Substitutions in an antibody Fv directed at a Croceitalea FeoA family protein

The target is a FeoA family protein from Croceitalea, possibly a single domain of it.

Target sequence: MATVAELKKGQKGIIKEFSDAFLPIKLLELGCLPGNMVELVQVAPLKDPIYINVNGSHISIRRSVAAQIELDIIEDTPVL

The site runs from a strand (E17, F18) through a loop (S19 to P24) into a helical stretch (I25 to L30), and also includes G31, L33, P34, N55 and I59.

Starting Fv: VH: EVQLVESGGGLVQPGGSLRLSCAASGFTLSHSLNHWVRQATGKGLEWVSGILGRSLKLYPDSVKGRFTISRENAKNSLYLQMNSLRAGDTAVYYCAREDLSRPGSSGGMDVWGQGTTVTVSS VL: DIQMTQSPSTLSASVGDRVTITCRASQSVETFFAWYQQKPGKAPKLLIYKASSLQSGVPSRFSGSGSGTEFTLTISSLQPDDFATYYCKQYDDTITFGQGTKVEIK

Here is the predicted structure of the unmutated complex.
Amino acid sequence: MATVAELKKGQKGIIKEFSDAFLPIKLLELGCLPGNMVELVQVAPLKDPIYINVNGSHISIRRSVAAQIELDIIEDTPVL
Amino acid sequence: EVQLVESGGGLVQPGGSLRLSCAASGFTLSHSLNHWVRQATGKGLEWVSGILGRSLKLYPDSVKGRFTISRENAKNSLYLQMNSLRAGDTAVYYCAREDLSRPGSSGGMDVWGQGTTVTVSS
Amino acid sequence: DIQMTQSPSTLSASVGDRVTITCRASQSVETFFAWYQQKPGKAPKLLIYKASSLQSGVPSRFSGSGSGTEFTLTISSLQPDDFATYYCKQYDDTITFGQGTKVEIK
């Protein structure tokens, strides 16, 4: 099971579901919903928070919050 | 027409249980963030619970462990199971929708029911 | 929890007045902030979301401003229909409402 916390810089995933842990309401309003794409844009110098692009919105979140967002990582394999 | 209708309120003794229902029409509950909000007579609004999908259920500390939100997709209905009721739970209970289908076009509870009254009294 | 404190608790104004209501959050909520109107015996109605965005169908005399910890609802020219109680709401983390501001028309 992969979460947003396992993304590498520039990597994308499609949100699948949420764990039963607490999730800030603002993330849902910004489009952090099943079926939407998330990209890891940048990691802060101290490795927390992380900066994500969700549905066109850029926001910083802590890694502990990122771990609550389950996703399917989009494969990075080139298509020939 | 988009509409929410609450039911199931009534008089209950402290320590008792009650289940509230909210029937939705004109939209699909499973595609939105749905809430319960309560208001004691002459008091302000208090958020009580939220649900998105099957697995994300949110509660403030004041009701966590006593209240359970749920949704039944086949009936397009939202529920609030309230256990271990206290006098402080006496209020009008509203269900409300937060539409998340259009990014940037909403950020709040845009559809509300008329409310159902819960009275916890000996 | 993030506490939301509204001021004033009650205000009286005449039709045509410019009215301002303020709301302070106990910590920054950025712009994850909304205003609601509630008339006696009715459910609340969303007025402003994202601190300053006007909800569809709400008259343009209503406006919201602020970010972080301090927010303002302004009614540019008070109308008889604006007699109501106004609630602020933060939705940064959980959801918390202010205690309300009752606007009375003289």

Each chain is numbered sequentially, not by an antibody scheme. Fv residues are marked heavy or light, and all others belong to the target. All structures and outcomes are computational predictions, not measurements. Each design is compared with the baseline, the best design up to that point.

1. L to Y at heavy position 58, in CDR-H2, is expected to enhance affinity. Leucine packs only against I25, whereas tyrosine covers F22, L23, I25 and L28 and hydrogen-bonds to the L23 backbone. A ring with a polar tip appears to suit this hydrophobic patch edged by exposed backbone. This design becomes the baseline.

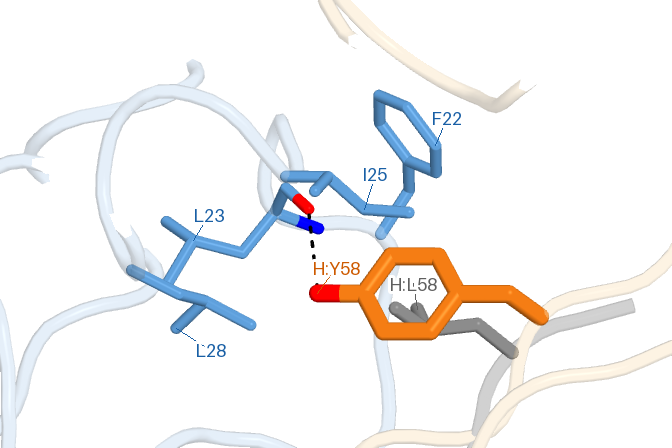
L to Y at heavy position 58 beside F22, L23, I25 and L28, with the old side chain gray, the new one orange and target residues blue. Here and below, any dashes link polar atoms that lie close in one sampled model; the text follows the consensus of the predictions, so the two can differ.

2. Y to F at heavy position 58 is expected to reduce affinity sharply. The ring still meets L23, I25 and L28, but the L23 hydrogen bond and F22 contact disappear. Since only the hydroxyl is removed, it probably anchors the ring.

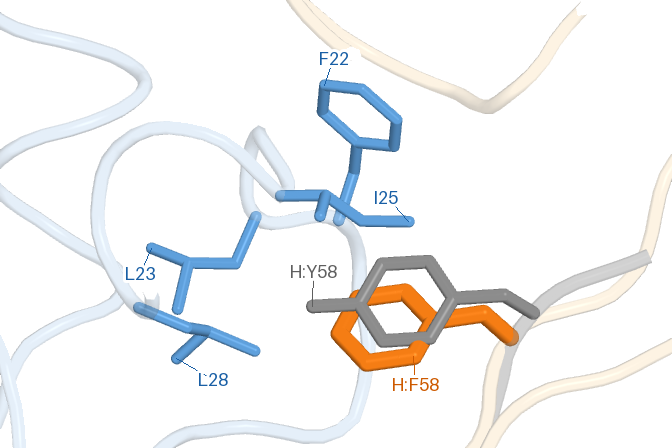
Y to F at heavy position 58, with F22, L23, I25 and L28.

3. With S to R at heavy position 105, in CDR-H3, predicted affinity is essentially unchanged. Neither side chain touches the target consistently, and new contacts from heavy E98 and heavy G104 to E29 bring no evident benefit. The baseline stands.

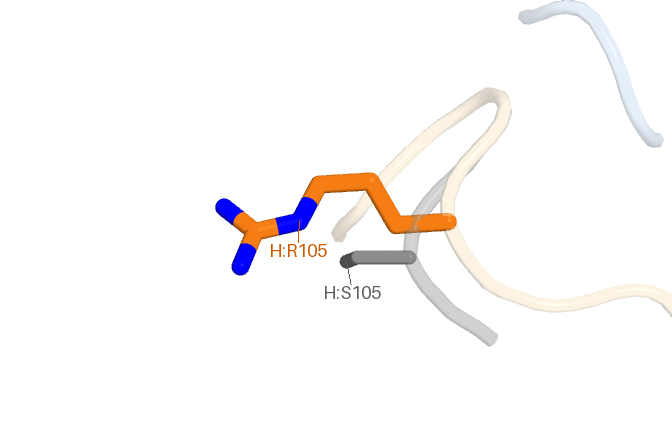
S to R at heavy position 105, with no target residue near enough to draw.

4. Four heavy substitutions, L to A at position 33, L to Y at 52, L to Q at 56 and P to G at 103, are together expected to reduce affinity greatly. The pose shifts. Heavy Y52 and heavy Q56 form new hydrogen bonds, but heavy positions 33, 56 and 100 lose their packing on L28, and heavy 103 leaves G31. Lost hydrophobic cover may outweigh the polar gains, although no substitution can be singled out.

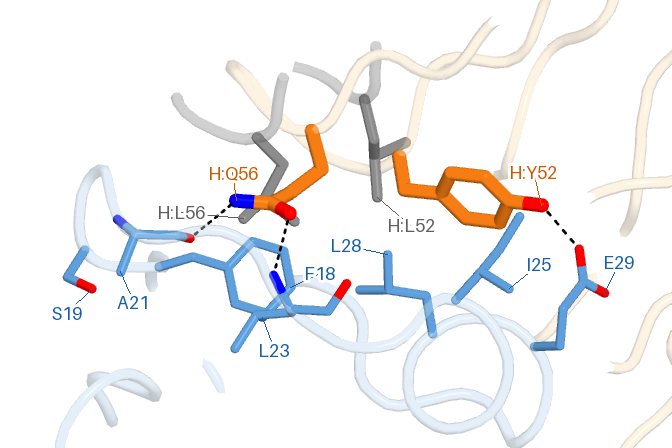
L to Q at heavy position 56 and L to Y at heavy 52, with F18, S19, A21, L23, I25, L28 and E29.

5. A large reduction in affinity is expected from Y to R at heavy position 58. Arginine hydrogen-bonds to the backbone of A21, F22 and L23 and touches F22, but gives up packing on L23, I25 and L28. Taken with design 2, this suggests that the position needs both the ring and the hydrogen bond.

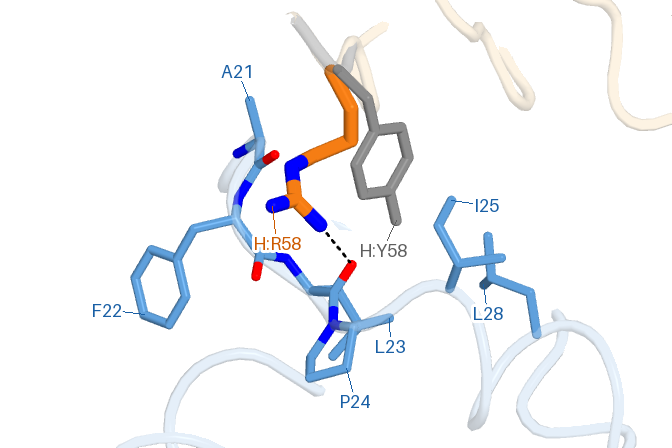
Y to R at heavy position 58, with A21 through I25 and L28.

6. L to Y at heavy position 52, in CDR-H2, is expected to enhance affinity when made alone. Leucine reaches only L28, while tyrosine adds F18, L33 and P34, plausibly filling a broader hydrophobic surface. Light F32 also gains I59. The same substitution sits differently in design 4, whose outcome evidently depends on the accompanying changes. This design is the new baseline.

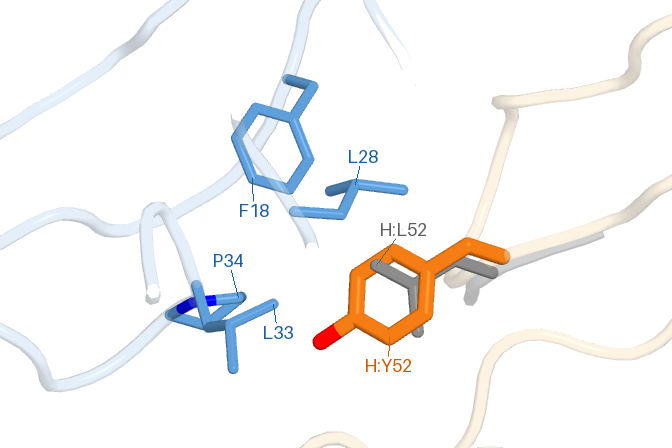
L to Y at heavy position 52, with F18, L28, L33 and P34.

7. Y to E at light position 91, in CDR-L3, is expected to reduce affinity. Tyrosine packs against E29 and makes a backbone hydrogen bond with K26. Glutamate touches I25 instead and brings its negative charge close to E29, so repulsion probably compounds the loss of the ring.

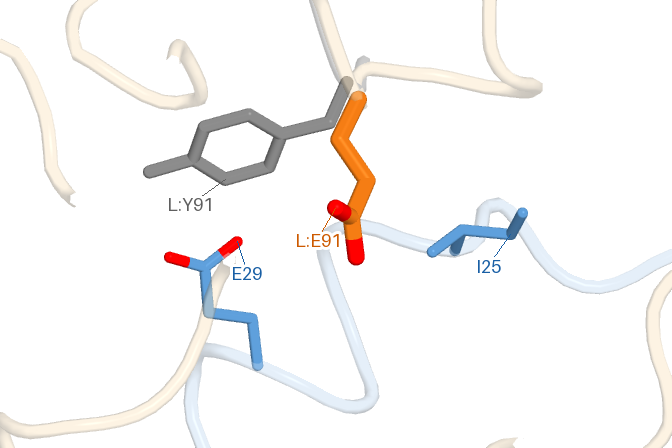
Y to E at light position 91, with I25 and E29.

8. Combining Y to W at heavy position 52, L to M at heavy 56, Y to M at heavy 58 and G to K at heavy 107 is expected to reduce affinity severely. No reliable binding arrangement emerges, so new contacts cannot be assigned. The three replaced CDR-H2 residues cover F18, L23, L28 and their neighbors in the baseline, and disturbing them all at once may be too much.

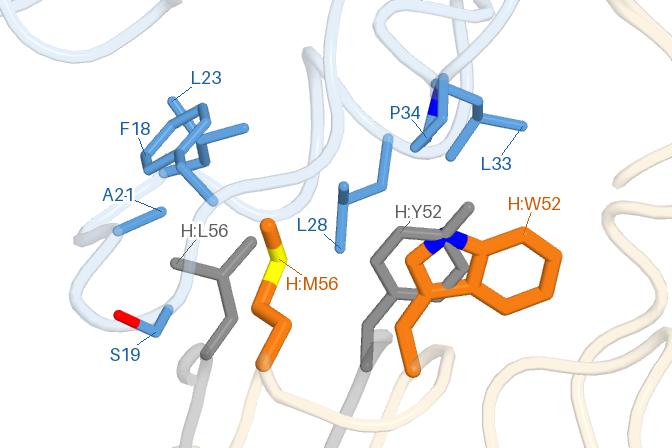
L to M at heavy position 56 and Y to W at heavy 52, with F18, S19, A21, L23, L28, L33 and P34.

9. Expected affinity falls steeply with Y to N at heavy position 52, L to R at heavy 100, G to S at heavy 107 and D to I at light 93. The placement of the Fv becomes uncertain. Both heavy Y52 and heavy L100 lie against L28 and L33 in the baseline, and polar replacements probably suit that surface poorly, though the individual effects are unresolved.

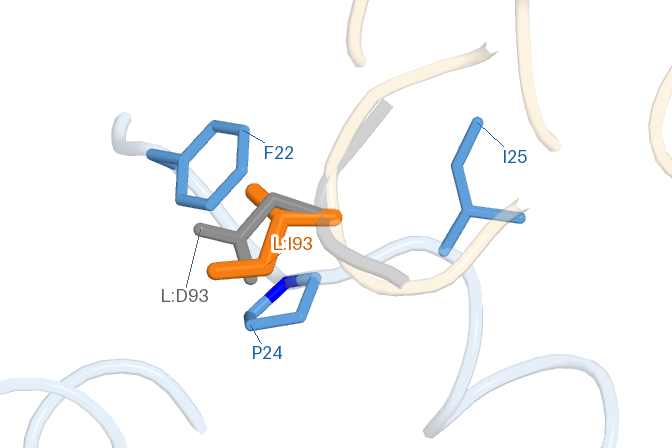
D to I at light position 93, overlaid on the baseline pose, with F22, P24 and I25.

10. L to H at heavy position 100, in CDR-H3, is expected to reduce affinity. Histidine keeps the contacts with L28 and L33, adds E29 and hydrogen-bonds to the L28 backbone, while heavy P103 leaves G31. The extra contacts do not explain the decline, but partly burying a polar ring against leucines may be costly.

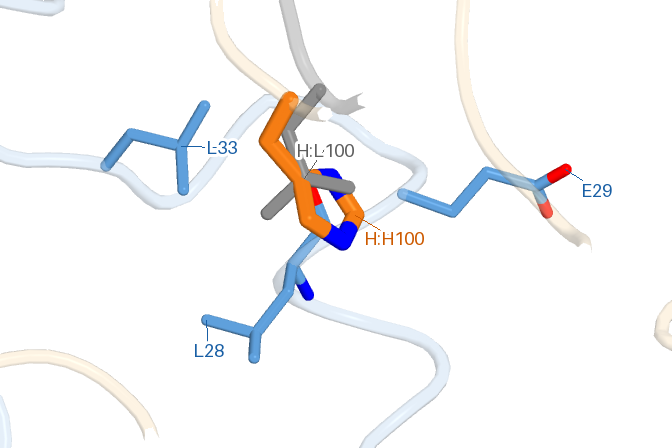
L to H at heavy position 100, with L28, E29 and L33.

11. S to R at heavy position 55, K to R at heavy 57, D to E at light 92 and D to N at light 93 are jointly expected to enhance affinity. Heavy R55 packs on S19, which serine only grazes, and heavy 57 gains a backbone hydrogen bond with A21. Light E92 keeps the salt bridge to K26 but loses a backbone bond to I25, and light N93 retains F22 and I25 but not P24. Light E30 adds another salt bridge to K26, and heavy L56 reaches F22. The benefit cannot be apportioned, and all four substitutions enter the baseline.

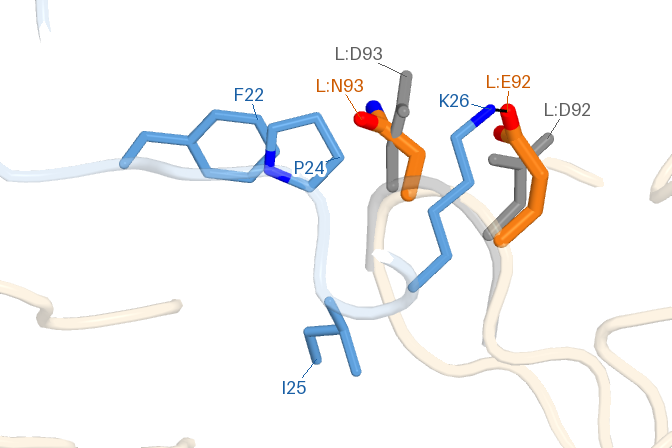
D to E at light position 92 and D to N at light 93, with F22, P24, I25 and K26.

12. Little change in affinity is expected from R to K at heavy position 54, E to V at heavy 98, S to T at heavy 106 and E to Y at light 92. Heavy K54 packs on E17, and heavy V98 removes a negative charge near E29. Light Y92 exchanges the K26 salt bridge for a hydrogen bond. These effects may be small or may cancel, and the baseline is kept.

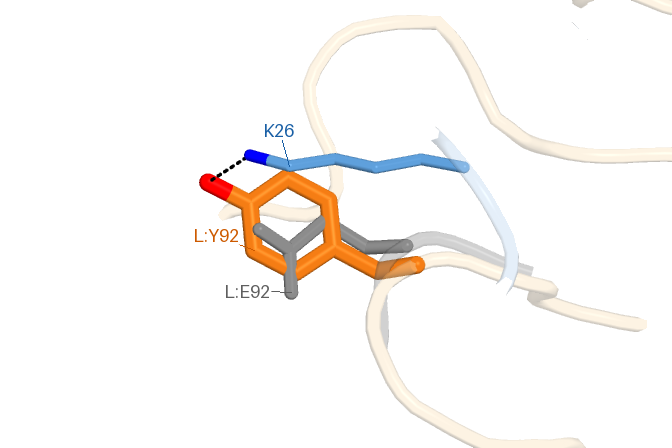
E to Y at light position 92, with K26.

13. R to K at heavy position 57, Y to L at heavy 58, E to Y at light 92 and N to D at light 93 are together expected to reduce affinity. Heavy L58 touches only I25, the hydrogen bonds to A21 and L23 vanish, and light 92 loses its salt bridge. Design 1 points to the missing heavy Y58 as a likely contributor.

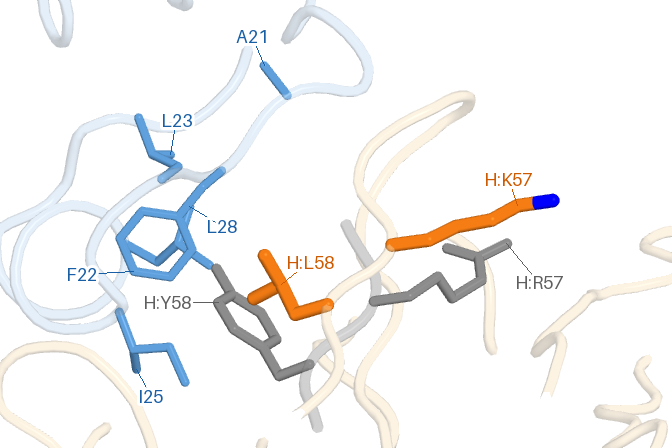
Y to L at heavy position 58 and R to K at heavy 57, with A21, F22, L23, I25 and L28.

14. Y to L at heavy position 52, L to W at heavy 100, G to R at heavy 108 and Y to N at light 91 are expected to reduce affinity markedly. The complex cannot be modelled with confidence. The set undoes design 6 and alters three residues beside E29, but the cause is not isolated.

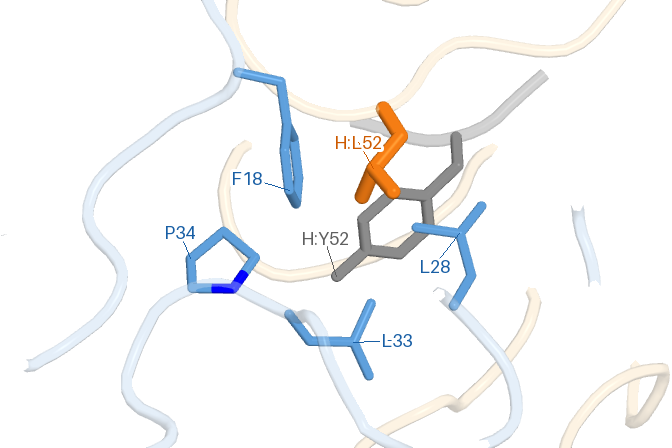
Y to L at heavy position 52, with F18, L28, L33 and P34.

15. On its own, Y to N at light position 91 is expected to reduce affinity. Asparagine hydrogen-bonds to E29 but loses the packing against it and the backbone bond with K26. Heavy L56 and heavy Y58 also leave F22. Because a neutral replacement fares poorly, as glutamate does, the ring itself probably matters.

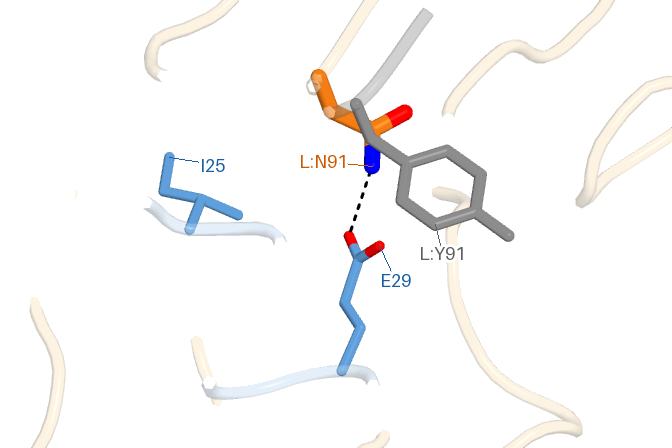
Y to N at light position 91, with I25 and E29.

16. F to W at light position 32, in CDR-L1, leaves expected affinity about level. Tryptophan still packs on K26 and L30 but not I59, and the light E30 salt bridge is lost as light E92 gains a backbone bond with I25. Either ring seems adequate, and phenylalanine stays.

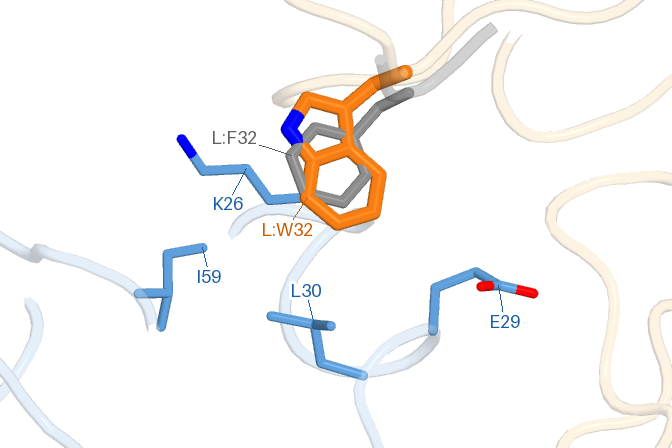
F to W at light position 32, with K26, E29, L30 and I59.

17. G to S at heavy position 104, in CDR-H3, is expected to have no appreciable effect on affinity. The backbone hydrogen bond from glycine to E29 disappears with nothing steady in its place, suggesting that it contributes little. The baseline is retained.

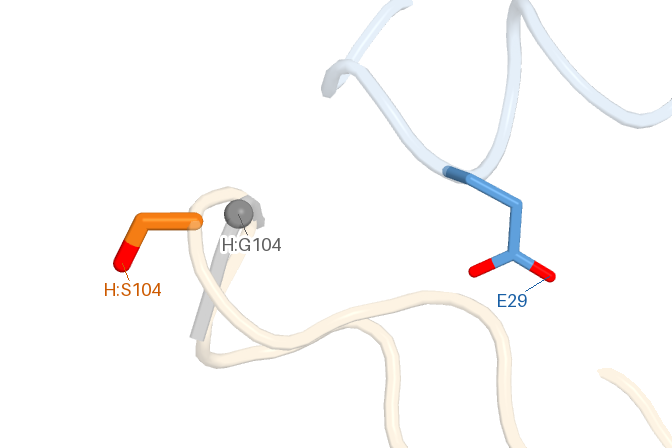
G to S at heavy position 104, with E29.

Design 11 is the best overall, with a confidently modelled interface and much higher expected affinity than the starting Fv. It carries heavy Y52, R55, R57 and Y58, and light E92 and N93.

Final Fv: VH: EVQLVESGGGLVQPGGSLRLSCAASGFTLSHSLNHWVRQATGKGLEWVSGIYGRRLRYYPDSVKGRFTISRENAKNSLYLQMNSLRAGDTAVYYCAREDLSRPGSSGGMDVWGQGTTVTVSS VL: DIQMTQSPSTLSASVGDRVTITCRASQSVETFFAWYQQKPGKAPKLLIYKASSLQSGVPSRFSGSGSGTEFTLTISSLQPDDFATYYCKQYENTITFGQGTKVEIK

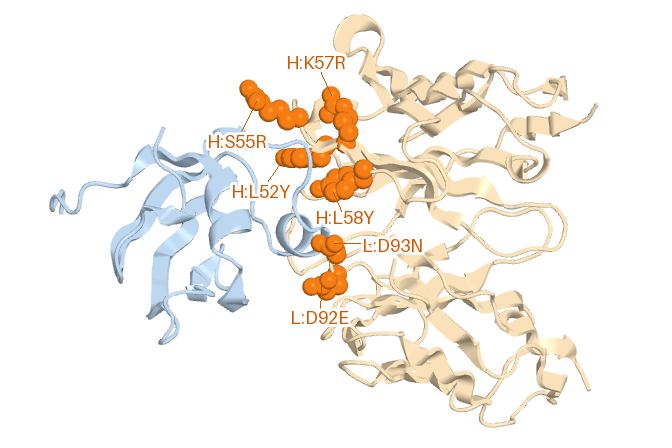
The final complex, with the target pale blue, the Fv pale orange and side chains that differ from the start as orange spheres.

The predictions favor broad hydrophobic cover of this target, with hydrogen bonds to its exposed backbone. Tyrosine is preferred at heavy 58, where it packs on F22, L23 and I25 and bonds to L23, at heavy 52, where it spans F18, L28, L33 and P34, and at light 91, against E29. Leucine is preferred over histidine at heavy 100, and the leucines at heavy 33 and 56 complete the cover of L28, though neither is tested alone. Around K26, the favored design places an aromatic ring at light 32 and acidic residues at light 30 and 92. Heavy R55 and R57, along the S19 to A21 loop, are supported only as a group with light E92 and N93, while heavy 104 and 105 tolerate the changes tried. The predictions argue against removing the heavy Y58 hydroxyl, placing an acid at light 91, trading hydrophobic packing for polar contacts, or replacing several central residues at once.